The target is UDP-N-acetylglucosamine kinase from Actinomycetes, possibly a single domain of it.

Target sequence: MIDPVEVERYRLSEAENQRIFRERIVPDLLEGRTPQETPTVVFLVGQPGAGKSKVTEMVATALNRHGGFADIDSDLYKPYHPTYDALMAQDDTLMAAYTRADGRAWMAQAEEYVRSYGLHAIIQETSQNAQAVEDKMRAYRQSGARIEGLFMGVPKALSDQGIVNRYFEQLADRG

Starting minibinder: MKYRLGENFYLEVDEDGKVFFKSEESPDESLPLSVTEEDFKEIDGVKVVKSDDGILFVIPENYLI

In silico complex, binder last:
Amino acid sequence: MIDPVEVERYRLSEAENQRIFRERIVPDLLEGRTPQETPTVVFLVGQPGAGKSKVTEMVATALNRHGGFADIDSDLYKPYHPTYDALMAQDDTLMAAYTRADGRAWMAQAEEYVRSYGLHAIIQETSQNAQAVEDKMRAYRQSGARIEGLFMGVPKALSDQGIVNRYFEQLADRG
Amino acid sequence: MKYRLGENFYLEVDEDGKVFFKSEESPDESLPLSVTEEDFKEIDGVKVVKSDDGILFVIPENYLI
């Protein structure tokens, strides 16, 4: 059972969260990619196997040959939480719960970085809210990106709720 | 035959029914898939096929190019 008071105890201040993003996450995970005039942003929707699929390996290879890409996955950012190692040693279920808010904040900051610099990106999208995913895709398109959807283990609810159809509606509007 | 997946990626089916995953931005790169066009299924007006390593390719009925 997750206690909201305990979750709040581990939450970083906004200033500390932003400092870690600027001073650790950006240099480690986001710098060094080449800005693109028309970036490609690939959404891996559902439960993708990180780096094991030949399809995703081809995507990564192609983007790396053309300036690199930002890997946008909140699980890459959670280890930057100051108490991550201690929480993992106790209970990885608690680690996930107690670092979730800061991980989501870092995810949002990383996505804004990607849009601001025009980077290629591969985004691990685990949201089951079709409108939220559509809004995010629209934000990238409005910043000048080409959107690609690859689906892996997509829950029937995501397909039934029209996330795929909304993706292709966006493509039809463009072309 | 080409089946658009997005603004950059598509599936191409050759004369033998073999399916290839391809990118407009890297036309020299082509990934043969272990599936054929006969493996496509239709669910609620949407064609789908899953690669043997787990990517679900989705092609809405009215978006073929």
């Amino acid at each position: 059972m997750i206690d909201p008071v305990e979750v709040e105890r581990y939450r970083l201040s906004e200033a500390e969260n932003q400092r870690i993003f600027r001073e650790r996450i950006v240099p480690d995970l986001l710098e060094g990619r080449t800005p693109q005039e028309t970036p490609t942003v690939v959404f891996l929707v559902g439960q993708p196997g990180a780096g094991k699929s030949k399809v995703t390996e081809m995507v990564a290879t192609a983007l790396n040959r053309h300036g690199g890409f930002a890997d946008i996955d909140s699980d890459l950012y959670k280890p930057y939480h100051p108490t991550y190692d201690a929480l993992m040693a106790q209970d990885d279920t608690l680690m996930a719960a107690y670092t979730r808010a800061d991980g989501r904040a870092w995810m949002a900051q990383a996505e804004e970085y990607v849009r601001s610099y025009g980077l290629h990106a591969i985004i691990q999208e685990t949201s089951q809210n079709a409108q939220a995913v559509e809004d995010k895709m629209r934000a990238y398109r409005q910043s000048g990106a080409r959107i690609e959807g690859l689906f892996m283990g997509v829950p029937k609810a995501l397909s039934d709720q029209g996330i795929v159809n909304r993706y292709f509606e966006q493509l039809a509007d463009r072309g | 035959m080409k089946y658009r997946l997005g603004e950059n990626f598509y599936l191409e089916v050759d004369e033998d029914g073999k399916v290839f995953f391809k990118s407009e931005e890297s036309p020299d790169e082509s990934l043969p898939l272990s599936v054929t066009e006969e493996d496509f299924k239709e669910i609620d007006g949407v064609k789908v096929v899953k690669s043997d390593d787990g990517i679900l390719f989705v092609i809405p009925e009215n978006y073929l190019i």

All structures and binding effects described here are computed, and none has been measured.

The first candidate, S26→D in a binder loop, is predicted to be deleterious relative to the starting design, which remains the reference. S26 only grazes target helix residues A62 and H66. The candidate has no reliable pose, so contacts cannot explain the loss.

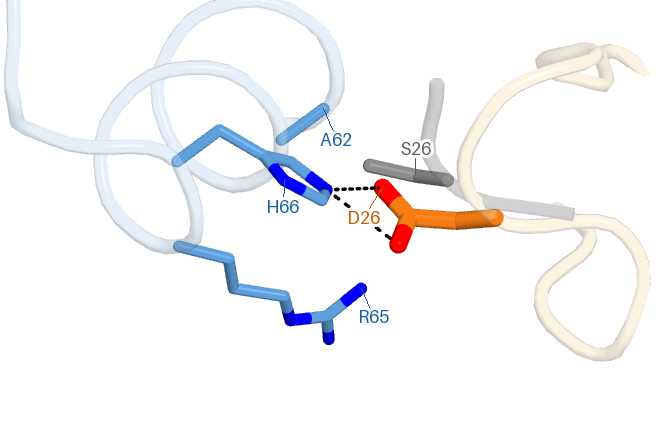
S26→D beside target A62, R65 and H66, with the old side chain gray, the new one orange and target residues blue. Here and below, any dashes link polar atoms that lie close in one sampled model; the text counts only contacts that most of the models share.

G6→S/L56→F/I65→L is expected to hurt. In the reference, binder strand residue L56 pairs its backbone with target F151 and packs against it, while G6 skims the target and I65 makes no lasting contact. A ring at 56 might crowd the pairing, but the candidate's placement is uncertain.

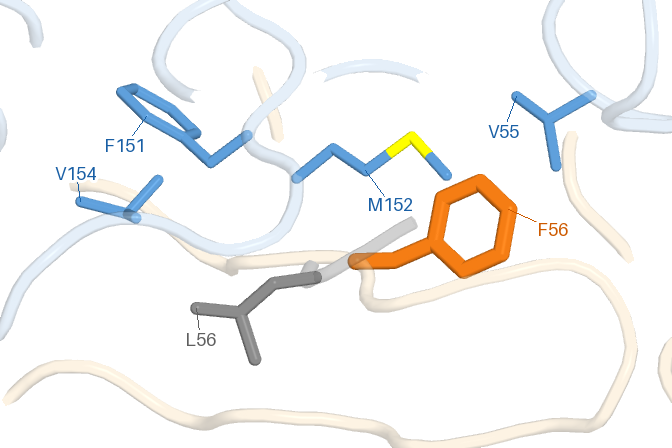
L56→F overlaid on the reference pose, near target V55, F151, M152 and V154.

F21→E/V46→L/D53→N is expected to reduce affinity. Binder F21 extends from a strand onto target V55, M58 and V59, and binder D53 hydrogen-bonds to the backbone of target K54. V46 has no steady partner. No dependable pose emerges, though a charge facing that hydrophobic patch is a plausible cost.

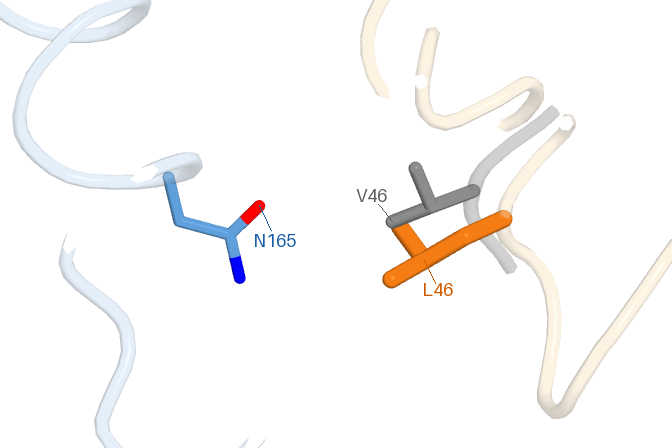
V46→L overlaid on the reference pose, with target N165.

The loop edits E25→P/E29→P/L33→K are predicted to be deleterious. They remove binder E29's salt bridge to target R65 and replace two residues that brush target H66 and V55. The prolines may also distort the loop, but the new contacts are unresolved.

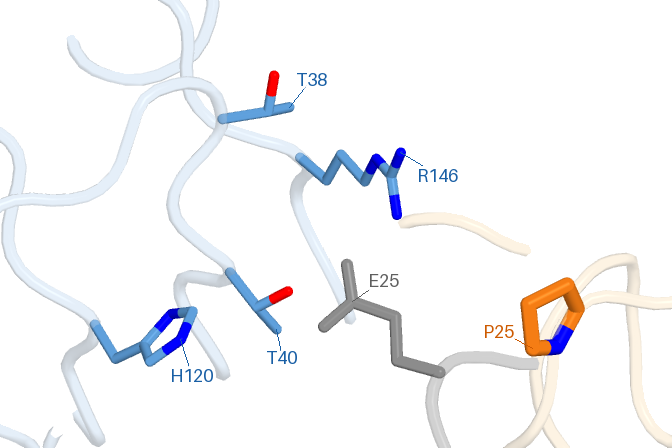
E25→P overlaid on the reference pose, near target T38, T40, H120 and R146.

G6→S/E29→L/I55→T is expected to enhance affinity and becomes the reference. Binder S6 adds a hydrogen bond to target E148. L29 trades the salt bridge for packing along the target helix at M58, T61, A62 and R65, whose nonpolar portions suit leucine. Where binder I55 rested on target V55 and M152, T55 pairs its backbone with target G153. Binder L5 and F9 also gain target L150, although hydrogen bonds to target Y167 and K54 disappear. The three edits' contributions cannot be separated.

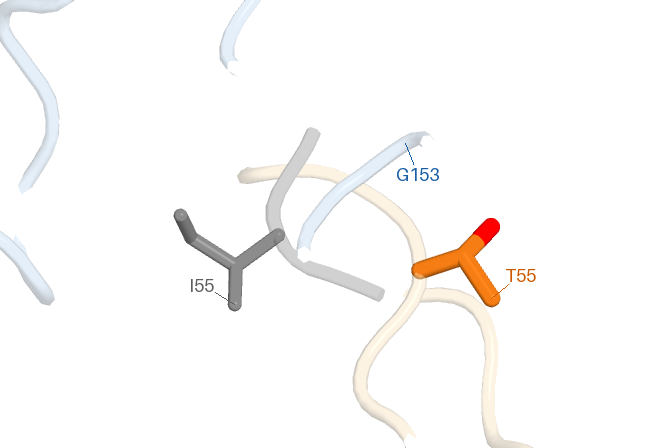
I55→T beside target G153, with the old binder overlaid on the new pose.

With L5→N/E25→D/S26→G, affinity is expected to fall sharply. In the reference loops, L5 packs against target L150 and E25 forms a salt bridge with target R146. The candidate cannot be placed reliably. A polar residue at 5, a shorter acid at 25 and a more flexible backbone at 26 could each contribute.

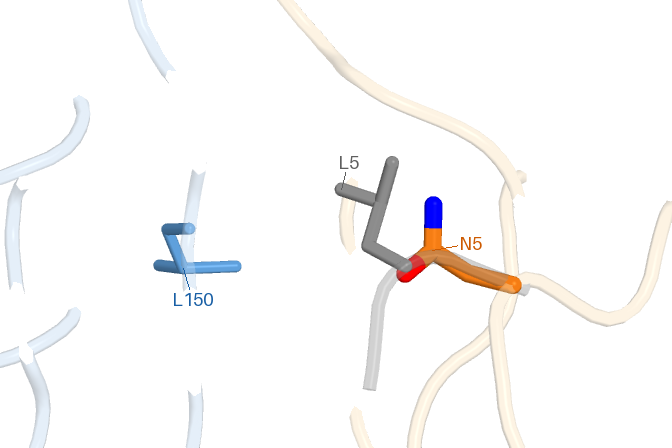
L5→N overlaid on the reference pose, beside target L150.

N8→Q/L29→E/L31→Y is predicted to be strongly deleterious. Binder N8 makes a backbone hydrogen bond with target E148, while the two loop leucines cover the target helix, L31 at K54 and V55. Restoring the charge at 29 and enlarging 31 may spoil that fit, though there is no trustworthy pose to check.

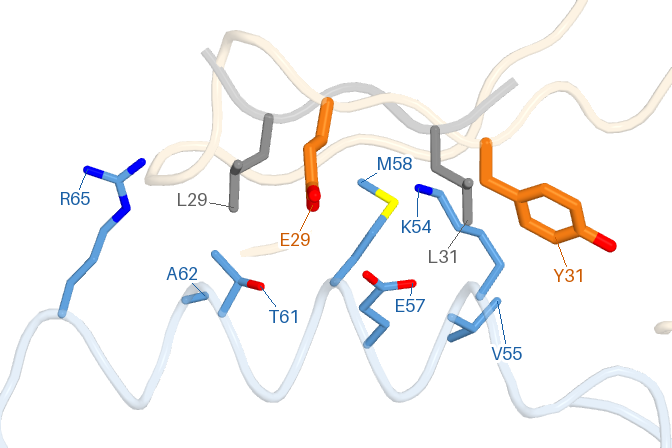
L29→E/L31→Y with target K54, V55, M58, T61, A62 and R65.

The single strand edit F57→R is expected to hurt badly. As the reference is modelled here, F57 pairs its backbone with target F151 and packs among F151, V154 and V164. The arginine variant finds no convincing pose, probably because a charged side chain suits this nonpolar surface poorly.

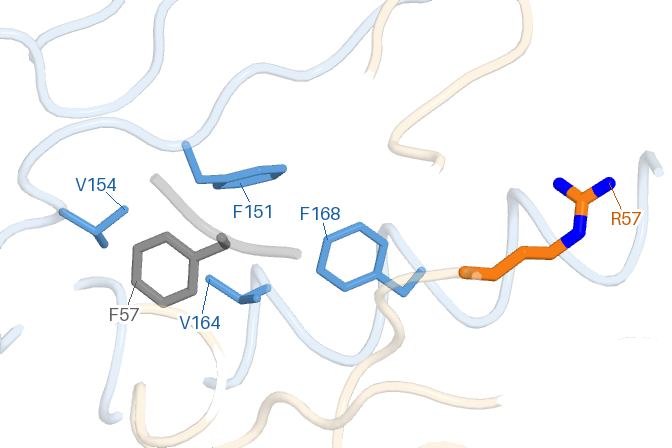
F57→R overlaid on the reference pose, among target F151, V154, V164 and F168.

S26→L is expected to reduce affinity greatly. Binder S26 sits at the edge of target A62, R65 and H66. Leucine may be too bulky or too nonpolar for that partly charged spot, but its contacts are undetermined.

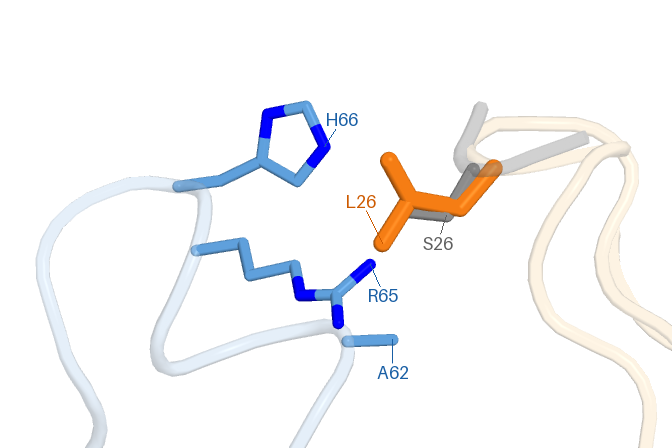
S26→L beside target A62, R65 and H66.

S6→F is predicted to be deleterious. The ring still packs against target E148 but loses serine's hydrogen bond. The pose shifts: binder E25 and S26 gain hydrogen bonds to target H66, while binder L5 leaves target L150 and E7 loses its backbone bond to E148. A small hydrogen-bond donor seems to fit this loop better.

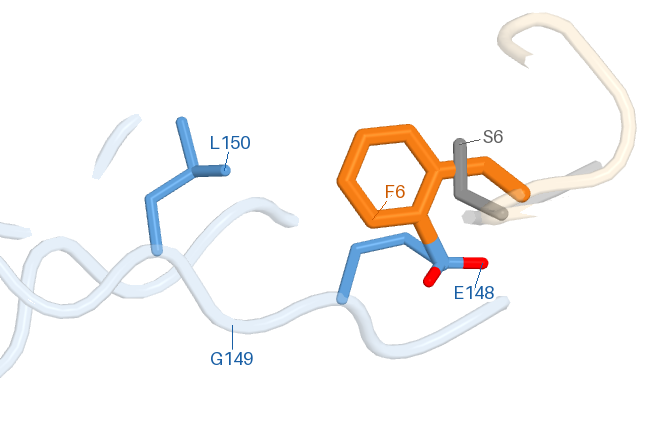
S6→F near target E148, G149 and L150, with the old binder overlaid on the new pose.

S26→D, now made on the current reference, is predicted to be beneficial and is carried forward. Where serine made only glancing contact, aspartate packs against target A62, forms a salt bridge with R65 and hydrogen-bonds to H66. Binder L56 also gains a backbone bond with target G153, while binder V46 leaves target F168. The same edit was predicted to hurt the starting design, so the intervening edits may have positioned the loop to use the charge.

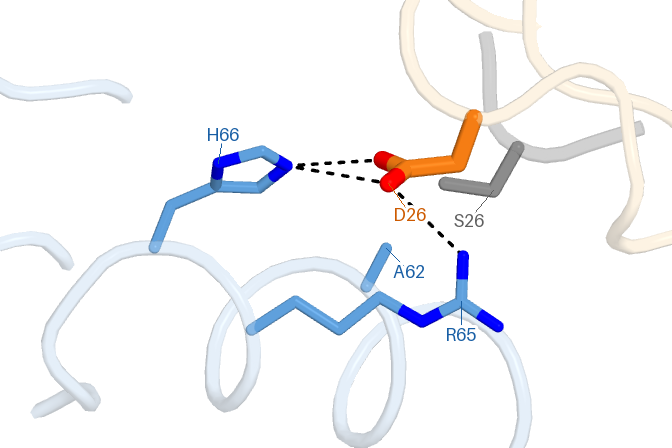
S26→D beside target A62, R65 and H66.

E7→P/N8→K/I59→F, all in loops, is expected to hurt severely. P7 packs against target E148, replacing both a backbone hydrogen bond and a close approach of like charges. K8 keeps the backbone bond to E148 and adds a hydrogen bond to target T40. Binder F59 just grazes target F168, and binder F9 loses target L150. These contacts do not readily explain so large a loss.

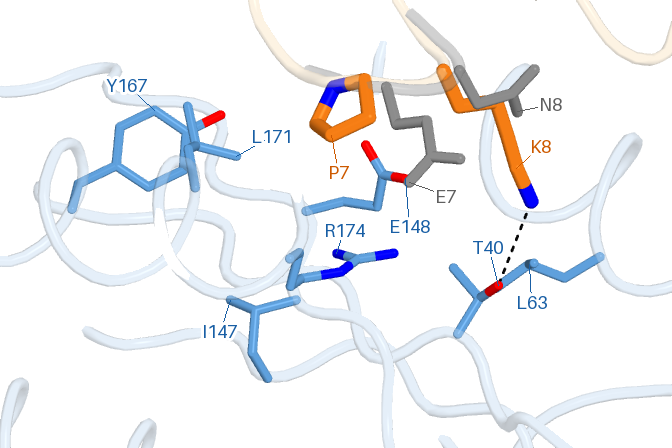
E7→P/N8→K near target T40, I147 and E148, with the old binder overlaid on the new pose.

For V46→I/G54→V/I59→F, the predicted effect is strongly deleterious. None of the three original binder residues touches the target consistently, and the candidate has no reliable pose, leaving the cause unclear.

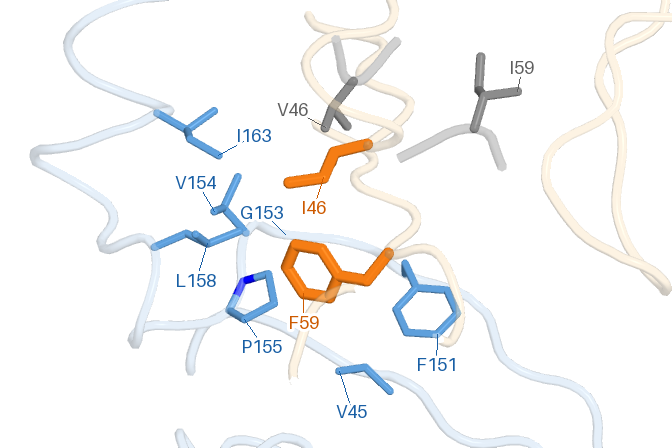
V46→I/I59→F overlaid on the reference pose, near target F151, V154, L158 and I163.

E7→P/G54→V/I59→F is expected to help and becomes the reference. P7 again replaces an acid near target E148 with packing. Two previously idle binder loop positions now engage: V54 against target S53 and M152, and F59 against the target aromatics F151 and F168. The pose shifts, with binder F57 leaving target V55 to pair with F151, and binder L56 losing its backbone bond to target G153. Added nonpolar contact and less repulsion may explain the gain. Each edit also appears in a strongly disfavored candidate, however, so the benefit belongs to the combination.

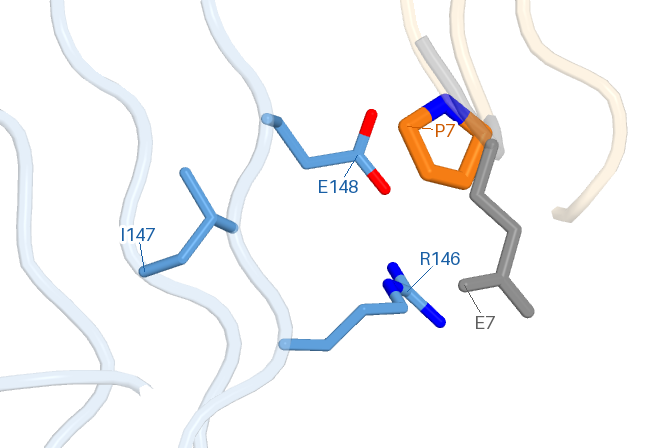
E7→P beside target R146, I147 and E148.

A large reduction in affinity is expected from the loop edits L31→Y/D53→L/P60→L. Binder L31 rests on target K54 and V55, binder D53 packs against target S53 and bonds to the K54 backbone, and P60 has no steady partner. The candidate's pose is unresolved, but leucine cannot supply aspartate's side-chain hydrogen bond, and tyrosine may crowd the helix.

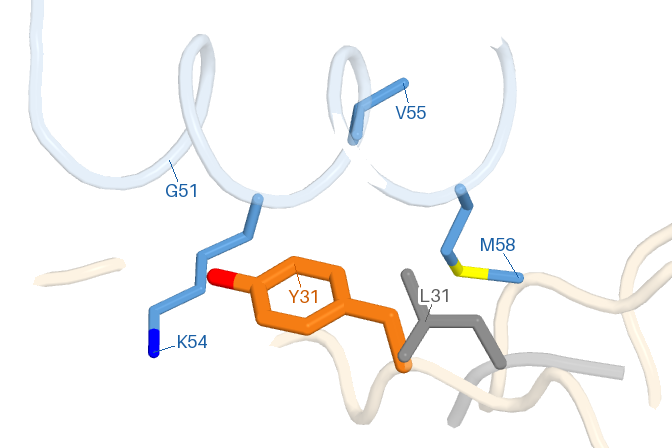
L31→Y near target G51, K54, V55 and M58.

S6→D/L56→A/I65→V is predicted to be highly deleterious. Binder S6 hydrogen-bonds to target E148 and L56 packs against target M152, while I65 remains unengaged. With no dependable pose, repulsion between D6 and E148 and lost packing at 56 are only likely explanations.

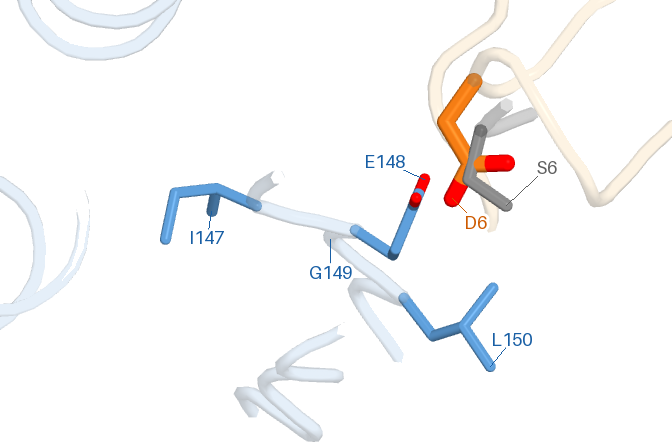
S6→D beside target I147, E148, G149 and L150.

L33→Y/D44→Y/E61→N is expected to hurt considerably. Of these binder loop residues, only L33 brushes the target, at V55. The candidate cannot be placed with confidence, and such sparse contacts do not account for the loss.

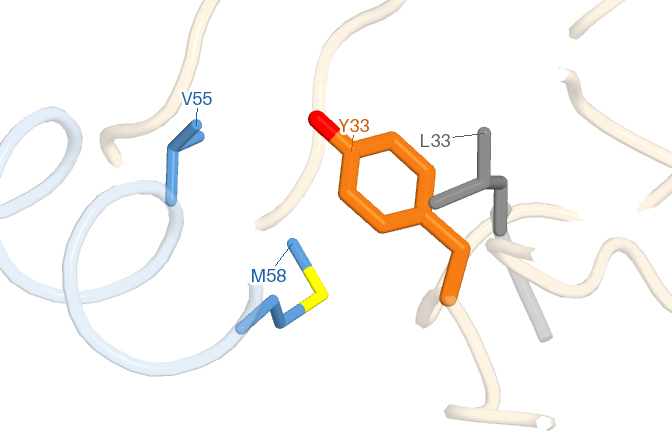
L33→Y near target V55 and M58.

The best design overall carries G6→S/E7→P/S26→D/E29→L/G54→V/I55→T/I59→F. It is predicted to bind far better than the start, with a confidently modelled interface.

Final sequence: MKYRLSPNFYLEVDEDGKVFFKSEEDPDLSLPLSVTEEDFKEIDGVKVVKSDDVTLFVFPENYLI

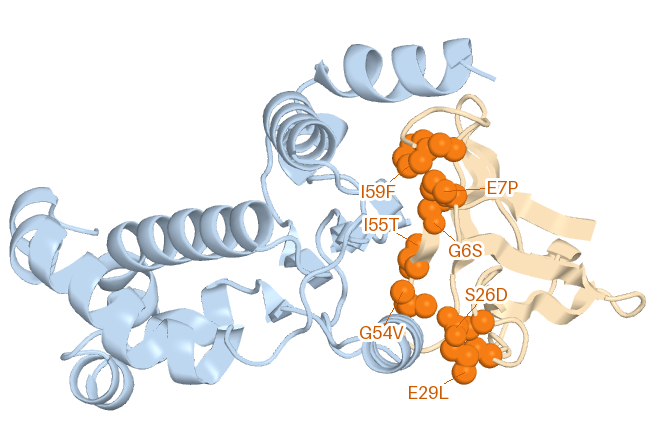
The final complex, with the target pale blue, the binder pale orange and side chains that differ from the start as orange spheres.

The predictions favor a binder with a hydrophobic center and polar contacts at its rim. Aromatic F9 and F21 cover target V59 and L150, and leucines at binder positions 29 and 31 lie along the target helix. Binder F57 pairs its backbone with target F151, while the nonpolar binder residues V54, L56 and F59 extend the packing over target M152 and F168. Near target E148, the favored loop has a small donor at 6, proline at 7 and the original asparagine at 8. Acids at binder positions 25, 26 and 28 meet target R146, R65 and H66, and binder D53 bonds to the backbone of target K54.

The clearest things to avoid, each predicted from a single edit, are arginine at binder position 57, leucine at 26 and phenylalanine at 6. Acids at 6 or 21 and tyrosine at 31 also look unfavorable, though they appear only alongside other edits. The predictions favor D26 and the P7/V54/F59 set only in particular backgrounds, so these are best kept with the residues that accompany them here.